Scientist: The target is a DUF3343 domain-containing protein from Anaerotruncus colihominis, possibly just one domain: MTGYGVIAFESTHLAMQAERRLREAFPIAMMPTPRSITASCGISVRFSLADLDAVTEAMRSIGPDGGWQVHCL

The starting binder is a nanobody: EVQLVESGGGLVQPGGSLTLSCAASGSTISTYIMAWYRQAPGKKRELVAEINVDGRTYYMDSVKGRFTISRDNAKNSVYLQMNSLRAEDTAVYYCAAFGFDEGGEFLSHWGQGTLVTVSS

Backbone model:
């Protein structure tokens, strides 16, 4: 697997909220935060880049600005 | 499987201090993110503090500067030092552990909680 998105979170609480909400609409998985991504609680959500825009939009309704960040790997 | 048991809760006056302990068994916590959550009557469970495997911490705004989370991997334990307690800190406090198994599956473990009551 070479192209996927990762959401990094400020706290584990937000990570779990995001996973619960996003799994309703998208194929996602919890994963350890990649070492290249700093300023994270250590738990991330992996998603398909085909869903980038939709997942990003969903996160705007789930978490506060500044508490999460989308990365393309 | 990790099992978590909280202790140290009780009745305390406003302005007082209390130390909560969370003893883990069944597996080491050294690779887990450890956290304290709390739930007041009629409210949703909320994150209070967390500590990563590397010692990095996060606190909710209302407790920052008053509460300190720490871990002692040798004793397989996590602590929450609570100072300058307020009535609004009254809640059941839960210890939680988050991590991944060798197959990459997400793991979450929760204790049964310990009651903290702050009342004059």
């Amino acid at each position: 697997m070479t192209g996927y998105g990762v959401i990094a979170f400020e706290s584990t609480h937000l990570a779990m909220q995001a996973e619960r909400r996003l799994r309703e609409a998208f194929p996602i998985a919890m994963m350890p935060t990649p070492r290249s991504i700093t300023a994270s609680c250590g738990i991330s959500v992996r998603f398909s880049l085909a869903d980038l825009d939709a997942v990003t939009e969903a996160m705007r309704s789930i978490g506060p600005d500044g508490g999460w960040q989308v990365h393309c790997l | 499987e990790v099992q978590l048991v909280e202790s140290g809760g009780g009745l305390v006056q406003p302005g007082g201090s209390l130390t909560l302990s969370c003893a883990a068994s069944g597996s080491t916590i050294s690779t887990y993110i450890m956290a304290w959550y709390r739930q007041a009557p009629g409210k949703k469970r909320e994150l209070v503090a967390e500590i990563n495997v590397d010692g990095r911490t996060y606190y909710m705004d209302s407790v920052k500067g008053r509460f300190t989370i720490s871990r002692d991997n040798a004793k397989n334990s996590v602590y929450l030092q609570m100072n300058s307690l307020r009535a609004e800190d009254t809640a059941v406090y839960y210890c939680a552990a988050f991590g991944f198994d060798e197959g990459g599956e997400f793991l979450s473990h929760w204790g049964q909680g310990t009651l903290v009551t702050v009342s004059s």

Where does it sit?

Colleague: Against a helix bearing target Thr12, His13 and Met16, strand residues Met30 to Pro32 and Ile43, and loops around Glu10 and Cys41. Numbering is sequential along each chain, not an antibody scheme. Every structure and binding outcome here is computed, not measured.

Scientist: Binder Asn52 hydrogen-bonds to the target's Cys41 backbone, while Tyr58 bonds to target Glu10 and rests against it and Ser11. What would you anticipate from Asn52Ile + Tyr58Asn?

Colleague: Essentially no change in predicted binding, so the start remains the current lead. Ile52 touches Cys41 and Asn58 bonds to Glu10's backbone, perhaps an even trade.

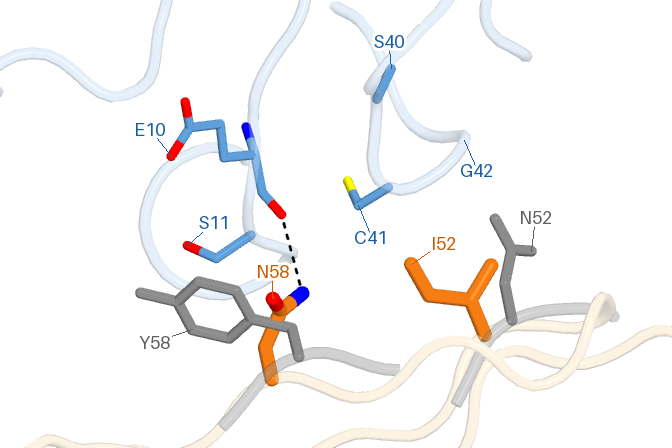
Tyr58Asn and Asn52Ile near target Glu10 and Cys41, with old side chains gray, new ones orange and target residues blue. The close-ups each come from a single predicted structure, whose polar contacts are dashed; the discussion ignores those that don't recur across predictions.

Scientist: Binder Ile33 contacts target Thr12, Gly42 and Ile43, and Phe106 covers target Met16, Met30 and Ile43. Judge Ile33Leu + Phe106His: does predicted binding drop?

Colleague: Yes, sharply, and no reliable placement emerges. Histidine may be too polar for that greasy patch, though neither change is isolated.

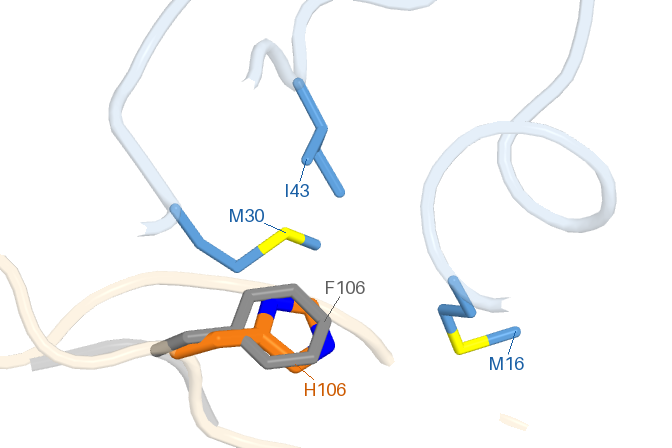
Phe106His, overlaid on the earlier pose, near target Met16, Met30 and Ile43.

Scientist: Binder Phe100 lies on target Met30, Met31, Pro32 and Ile43, while Glu105 has no steady partner. Is Ile33Asn + Phe100Ile + Glu105Asp an upgrade or a downgrade?

Colleague: A predicted upgrade, and it becomes the current lead. Asn33 hydrogen-bonds to target Thr12 and the Cys41 backbone, Ile100 keeps phenylalanine's partners, and Asp105 forms a salt bridge with target Arg23. Binder Gly104 also pairs backbones with Met30, though Tyr58 loses its hydrogen bond. Better polar pairing plausibly helps, but the credit can't be divided.

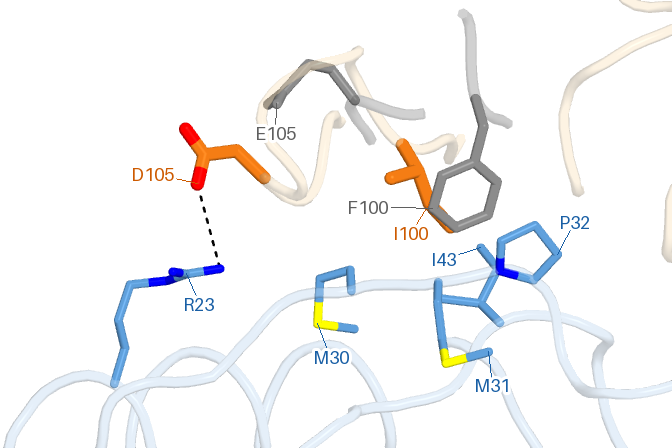
Phe100Ile and Glu105Asp near target Arg23, Met30 and Pro32.

Scientist: Binder Glu50 hydrogen-bonds to target Thr12 and the backbones of Thr12 and His13; Gly99 grazes target Ile43. What would you expect from Glu50Leu + Gly99Leu?

Colleague: A steep predicted decline, with no dependable pose. Leucine's side chain cannot accept hydrogen bonds, so an anchor is probably lost.

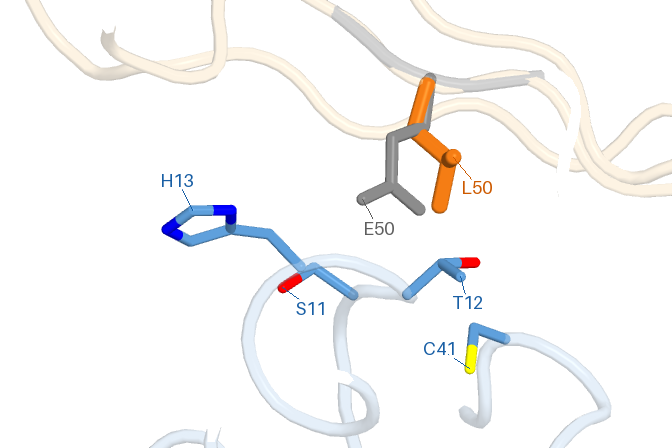
Glu50Leu, overlaid on the earlier pose, near target Thr12 and His13.

Scientist: Binder Asn52 bonds to target Cys41, and Asp105 pairs with target Arg23. Does binding drop with Asn52Phe + Asp105Leu?

Colleague: No, it is predicted to climb, making this the current lead. Phe52 rests on Cys41, and Leu105 skims target Arg23 and Met30. With polar bonds lost, the contacts don't readily explain the gain.

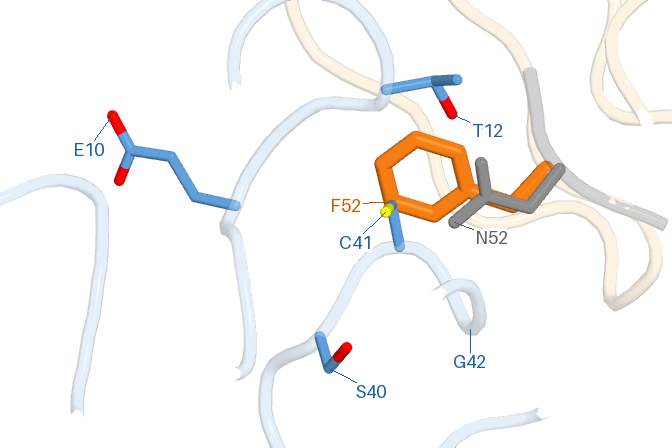
Asn52Phe near target Ser40, Cys41 and Gly42.

Scientist: Binder Asn33 bridges target Thr12 and Cys41, and Ile100 lies across the target's strands. Is Asn33Thr + Ile100Phe an upgrade or a downgrade?

Colleague: A predicted downgrade. Thr33 only brushes the target, and although Phe100 keeps the same partners, the binder's Gly104 bond to Met30 disappears. The missing hydrogen bonds likely matter.

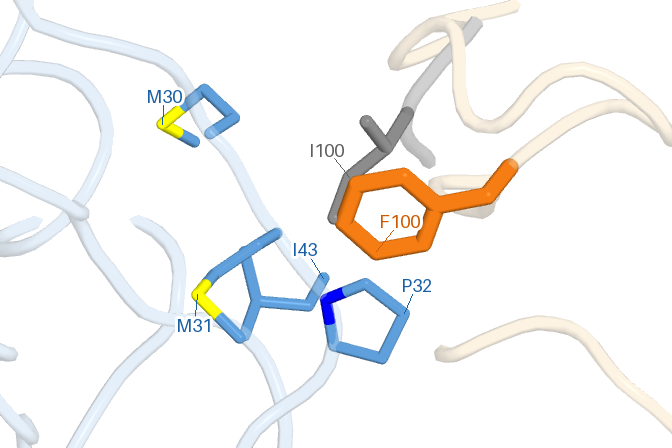
Ile100Phe near target Met30, Pro32 and Ile43.

Scientist: Binder Tyr58 contacts target Glu10 and Ser11; Phe106 now meets target Thr12, Met16, Glu19 and Met30. What would Asn33Phe + Tyr58His + Phe106Leu do?

Colleague: Predicted binding falls heavily, leaving no convincing arrangement. Phe33 cannot reproduce asparagine's bonds and may crowd the site, but any of the three could contribute.

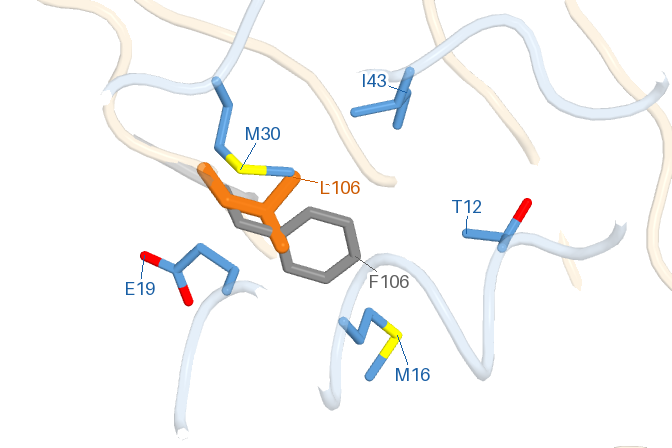
Phe106Leu near target Thr12, Met16 and Met30.

Scientist: Judge Tyr58Val + Phe106Glu, replacing those same two binder rings: does binding drop?

Colleague: Yes, the predicted drop is large, and placement is uncertain. A carboxylate among the target's methionines and near its Glu19 is plausibly costly.

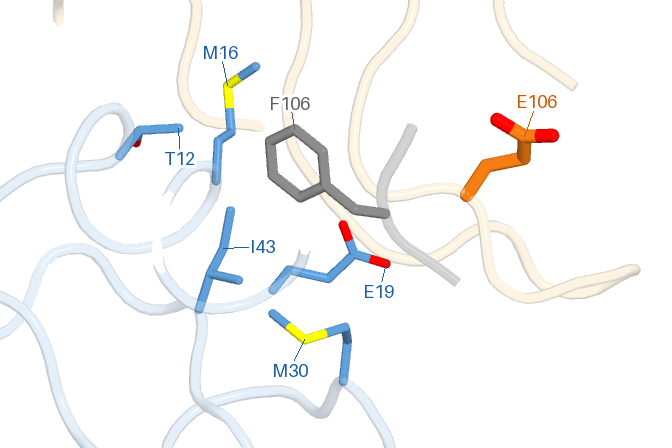
Phe106Glu near target Met16, Glu19 and Met30.

Scientist: Binder Glu50 holds target Thr12, while Ile100 and Phe106 share target Met30. Is Glu50Tyr + Ile100Trp + Phe106Asn an upgrade or a downgrade?

Colleague: A major predicted downgrade, without a trustworthy pose. Added bulk, a lost carboxylate and reduced hydrophobic cover at 106 could each hurt.

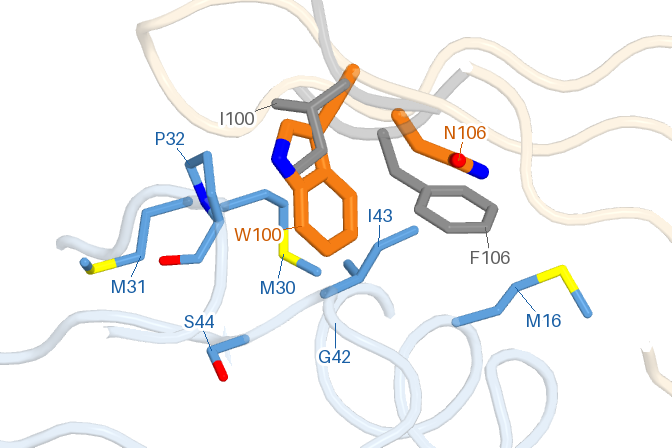
Ile100Trp and Phe106Asn, overlaid on the earlier pose, near target Met16, Met30 and Pro32.

Scientist: Binder Gly104 bonds through its backbone to target Arg23 and Met30, beside Ile100's patch. What would you anticipate from Ile100Tyr + Gly104Tyr?

Colleague: A large predicted decline. Tyr100 loses Met30, while Tyr104 loses Arg23 but keeps the Met30 bond and leans on target Met30 and Pro32. The loop may accommodate two big rings poorly.

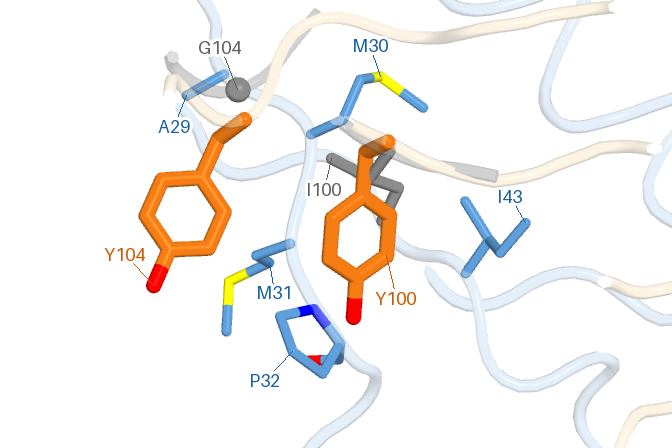
Ile100Tyr and Gly104Tyr near target Met30 and Pro32.

Scientist: This round changes the binder's Asn33 bridge and both side chains covering target Met30. Does binding drop with Asn33Ile + Ile100Phe + Phe106Leu?

Colleague: Yes, steeply in the prediction. Ile33 touches target Thr12 and Ile43 without hydrogen bonds, and binder Gly104 loses its Met30 bond. Phe100 and Leu106 still cover the hydrophobic patch, suggesting the polar losses matter.

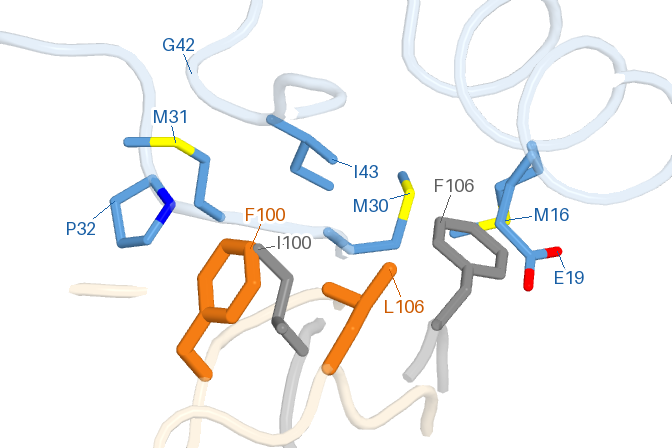
Ile100Phe and Phe106Leu near target Met16, Met30 and Ile43.

Scientist: Binder Leu105 only skims target Arg23 and Met30. Is Asn33Phe + Leu105Gly + Phe106Leu an upgrade or a downgrade?

Colleague: A severe predicted downgrade, with no settled placement. Asn33's bonds are again forfeited, and glycine may loosen the loop.

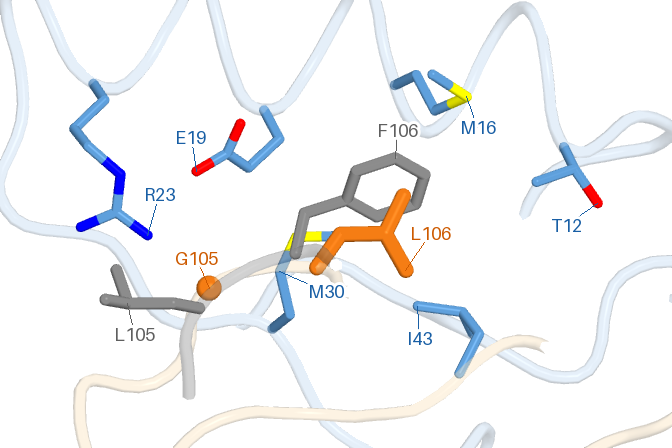
Phe106Leu and Leu105Gly near target Met16, Arg23 and Met30.

Scientist: Binder Asn33 and Phe52 both meet target Cys41. What would you expect from Asn33Leu + Phe52Ile + Ile100Phe?

Colleague: Much weaker predicted binding. Leu33 and Ile52 still touch Cys41, and Phe100 keeps its partners. However, Asn33's bonds vanish, along with those from binder Tyr37 to target His13 and binder Gly104 to Met30. Packing apparently cannot replace them.

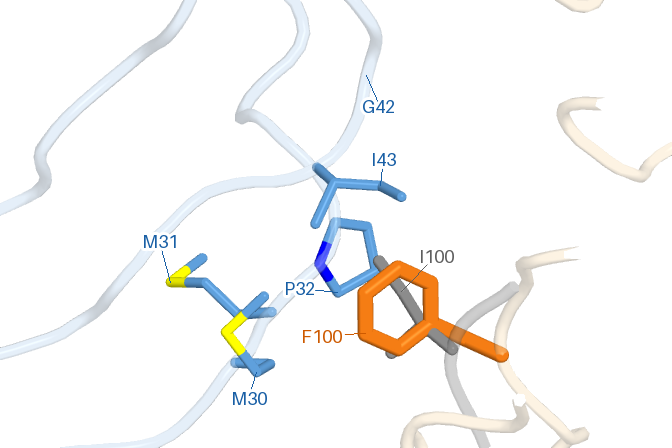
Ile100Phe near target Met30 and Pro32, with the old binder overlaid on the new pose.

Scientist: Binder Gly99 grazes target Ile43, and Phe106 covers the target's methionine patch. Judge Gly99Glu + Phe106Leu: does binding drop?

Colleague: No, predicted binding climbs, and this becomes the current lead. Glu99 finds no lasting partner. Leu106 nestles against target Thr12, Ala15, Met16, Met30 and Ile43, and its backbone bonds to target Glu19. Leucine may fit more snugly, suggesting its earlier losses came from accompanying changes, though Glu99 could also contribute here.

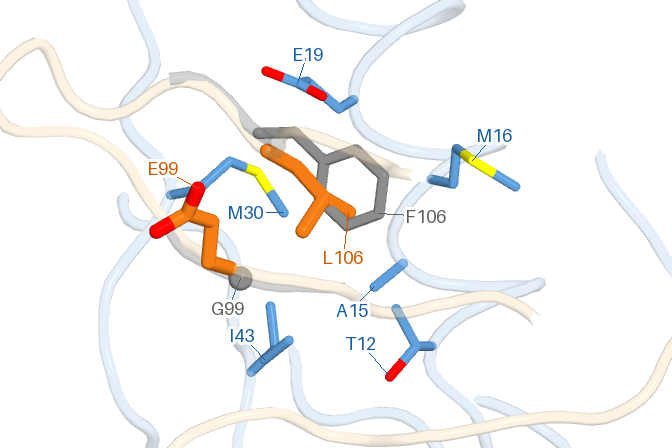
Phe106Leu and Gly99Glu with target Ala15, Met16, Glu19 and Ile43.

Scientist: Binder Phe52 and Tyr58 rest on the target's loops, and Leu106 fills that patch. Is Phe52Asn + Tyr58His + Leu106Ile an upgrade or a downgrade?

Colleague: A predicted downgrade. Asn52 bonds to the target's Ser40 and Cys41 backbones, but binder Arg56 loses its Ser40 bond. His58 loses target Glu10 and Ile106 loses target Thr12, so poorer packing may outweigh the new bonds.

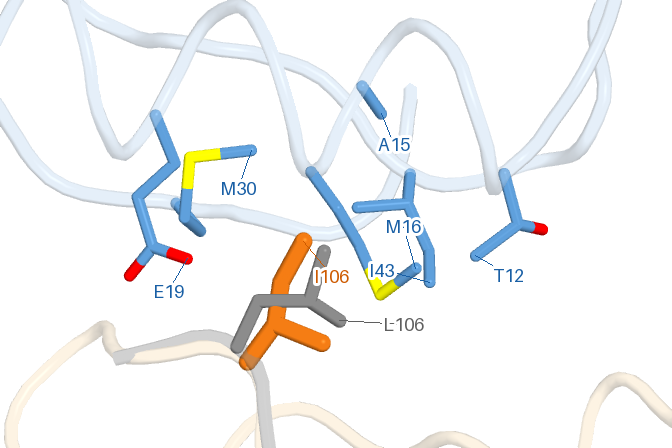
Leu106Ile near target Thr12, Ala15 and Met16.

Scientist: Binder Asn33 and Glu50 both bond to target Thr12, with Tyr58 on the adjoining loop. What would you anticipate from Asn33His + Glu50His + Tyr58His?

Colleague: A sharp predicted decline. The binder adopts another pose, its histidines meeting target Ala25, Phe26, Pro27 and Asp51. The Thr12 bonds probably help set its position.

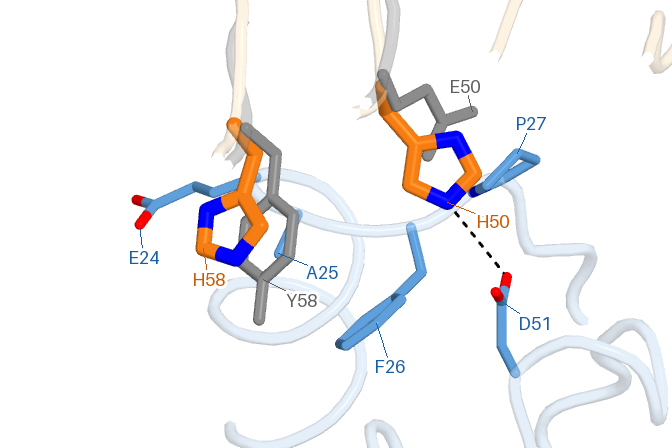
Glu50His and Tyr58His near target Ala25, Phe26 and Asp51, with the old binder overlaid on the new pose.

Scientist: Asn33Ile + Phe52Asn restores two starting residues where the binder meets target Cys41. Does binding drop?

Colleague: Yes, greatly, as modelled. Ile33 contacts target Ile43, Asn52 just reaches target Gly42, and binder Tyr37 and Leu47 leave target His13. Without Asn33's bridge, the interface may slip.

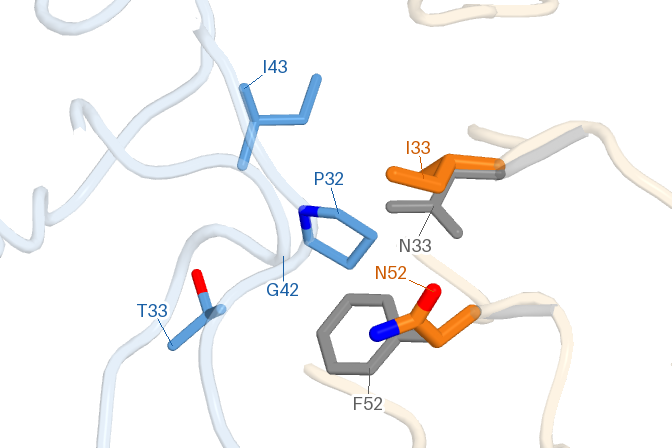
Asn33Ile and Phe52Asn near target Gly42 and Ile43, with the old binder overlaid on the new pose.

Scientist: With binder Glu50 on target Thr12 and Ile100 on the target's strands, is Glu50Tyr + Ile100Phe an upgrade or a downgrade?

Colleague: A large predicted downgrade, with no credible docking. Every round replacing Glu50 fares badly, suggesting an anchoring role, although it never changes alone.

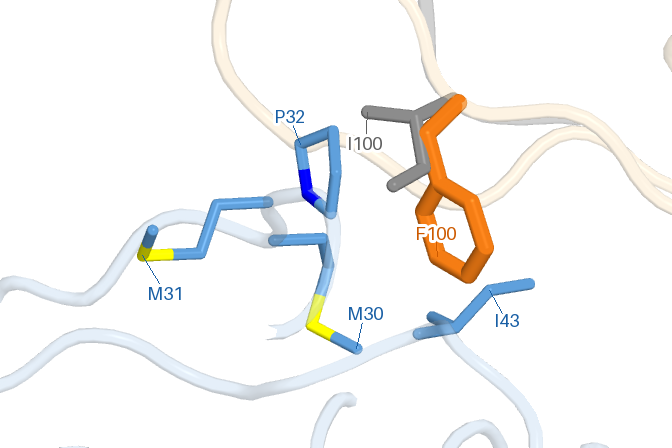
Ile100Phe, overlaid on the earlier pose, near target Met30 and Pro32.

Scientist: Binder Arg56 bonds to the target's Ser40 backbone; Ile100 and Leu106 share target Met30 and Ile43. What would Arg56Gly + Ile100Tyr + Leu106Asp do?

Colleague: Predicted binding plunges, and the pose is unresolved. Burying aspartate in a hydrophobic patch is a likely cost, as is losing arginine's bond.

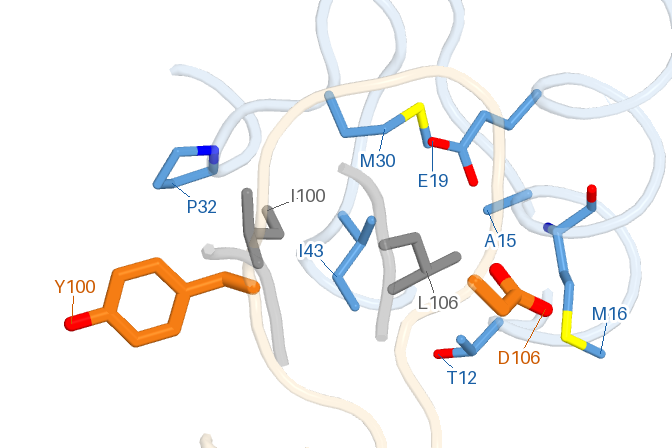
Leu106Asp and Ile100Tyr, overlaid on the earlier pose, near target Met16, Met30 and Ile43.

Scientist: Which design comes out best?

Colleague: The one carrying Ile33Asn + Asn52Phe + Gly99Glu + Phe100Ile + Glu105Leu + Phe106Leu, with a confidently modelled interface and far better predicted binding than the start.

Its sequence is: EVQLVESGGGLVQPGGSLTLSCAASGSTISTYNMAWYRQAPGKKRELVAEIFVDGRTYYMDSVKGRFTISRDNAKNSVYLQMNSLRAEDTAVYYCAAFEIDEGGLLLSHWGQGTLVTVSS

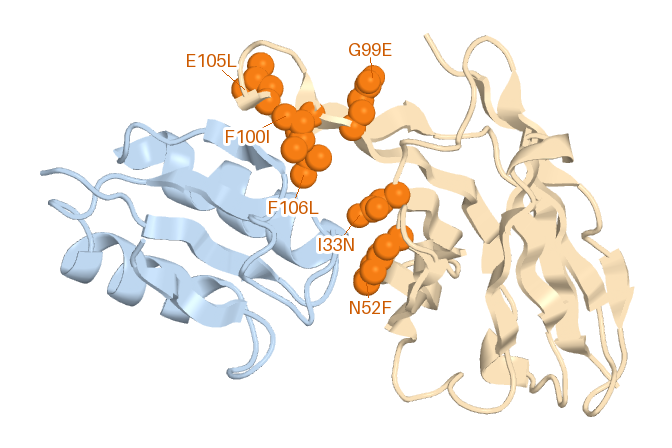
The final complex, with the target pale blue, the binder pale orange and side chains that differ from the start as orange spheres.

Scientist: So what does this target want from a binder?

Colleague: The predictions favor a polar anchor beside a hydrophobic patch. Binder Asn33 and Glu50 hydrogen-bond to target Thr12, with Asn33 also reaching the Cys41 backbone. Medium aliphatic side chains, binder Ile100 and Leu106, cover target Met16, Met30, Pro32 and Ile43, while Gly104 pairs backbones with Met30. Around them, the binder's Phe52, Tyr58 and Arg56 engage the target's loops, and its Tyr37 and Leu47 meet target His13.

The predictions disfavor replacing Asn33 or Glu50, putting large rings at 100, and placing polar or charged residues at 106. Since every round combines changes, each preference remains an inference.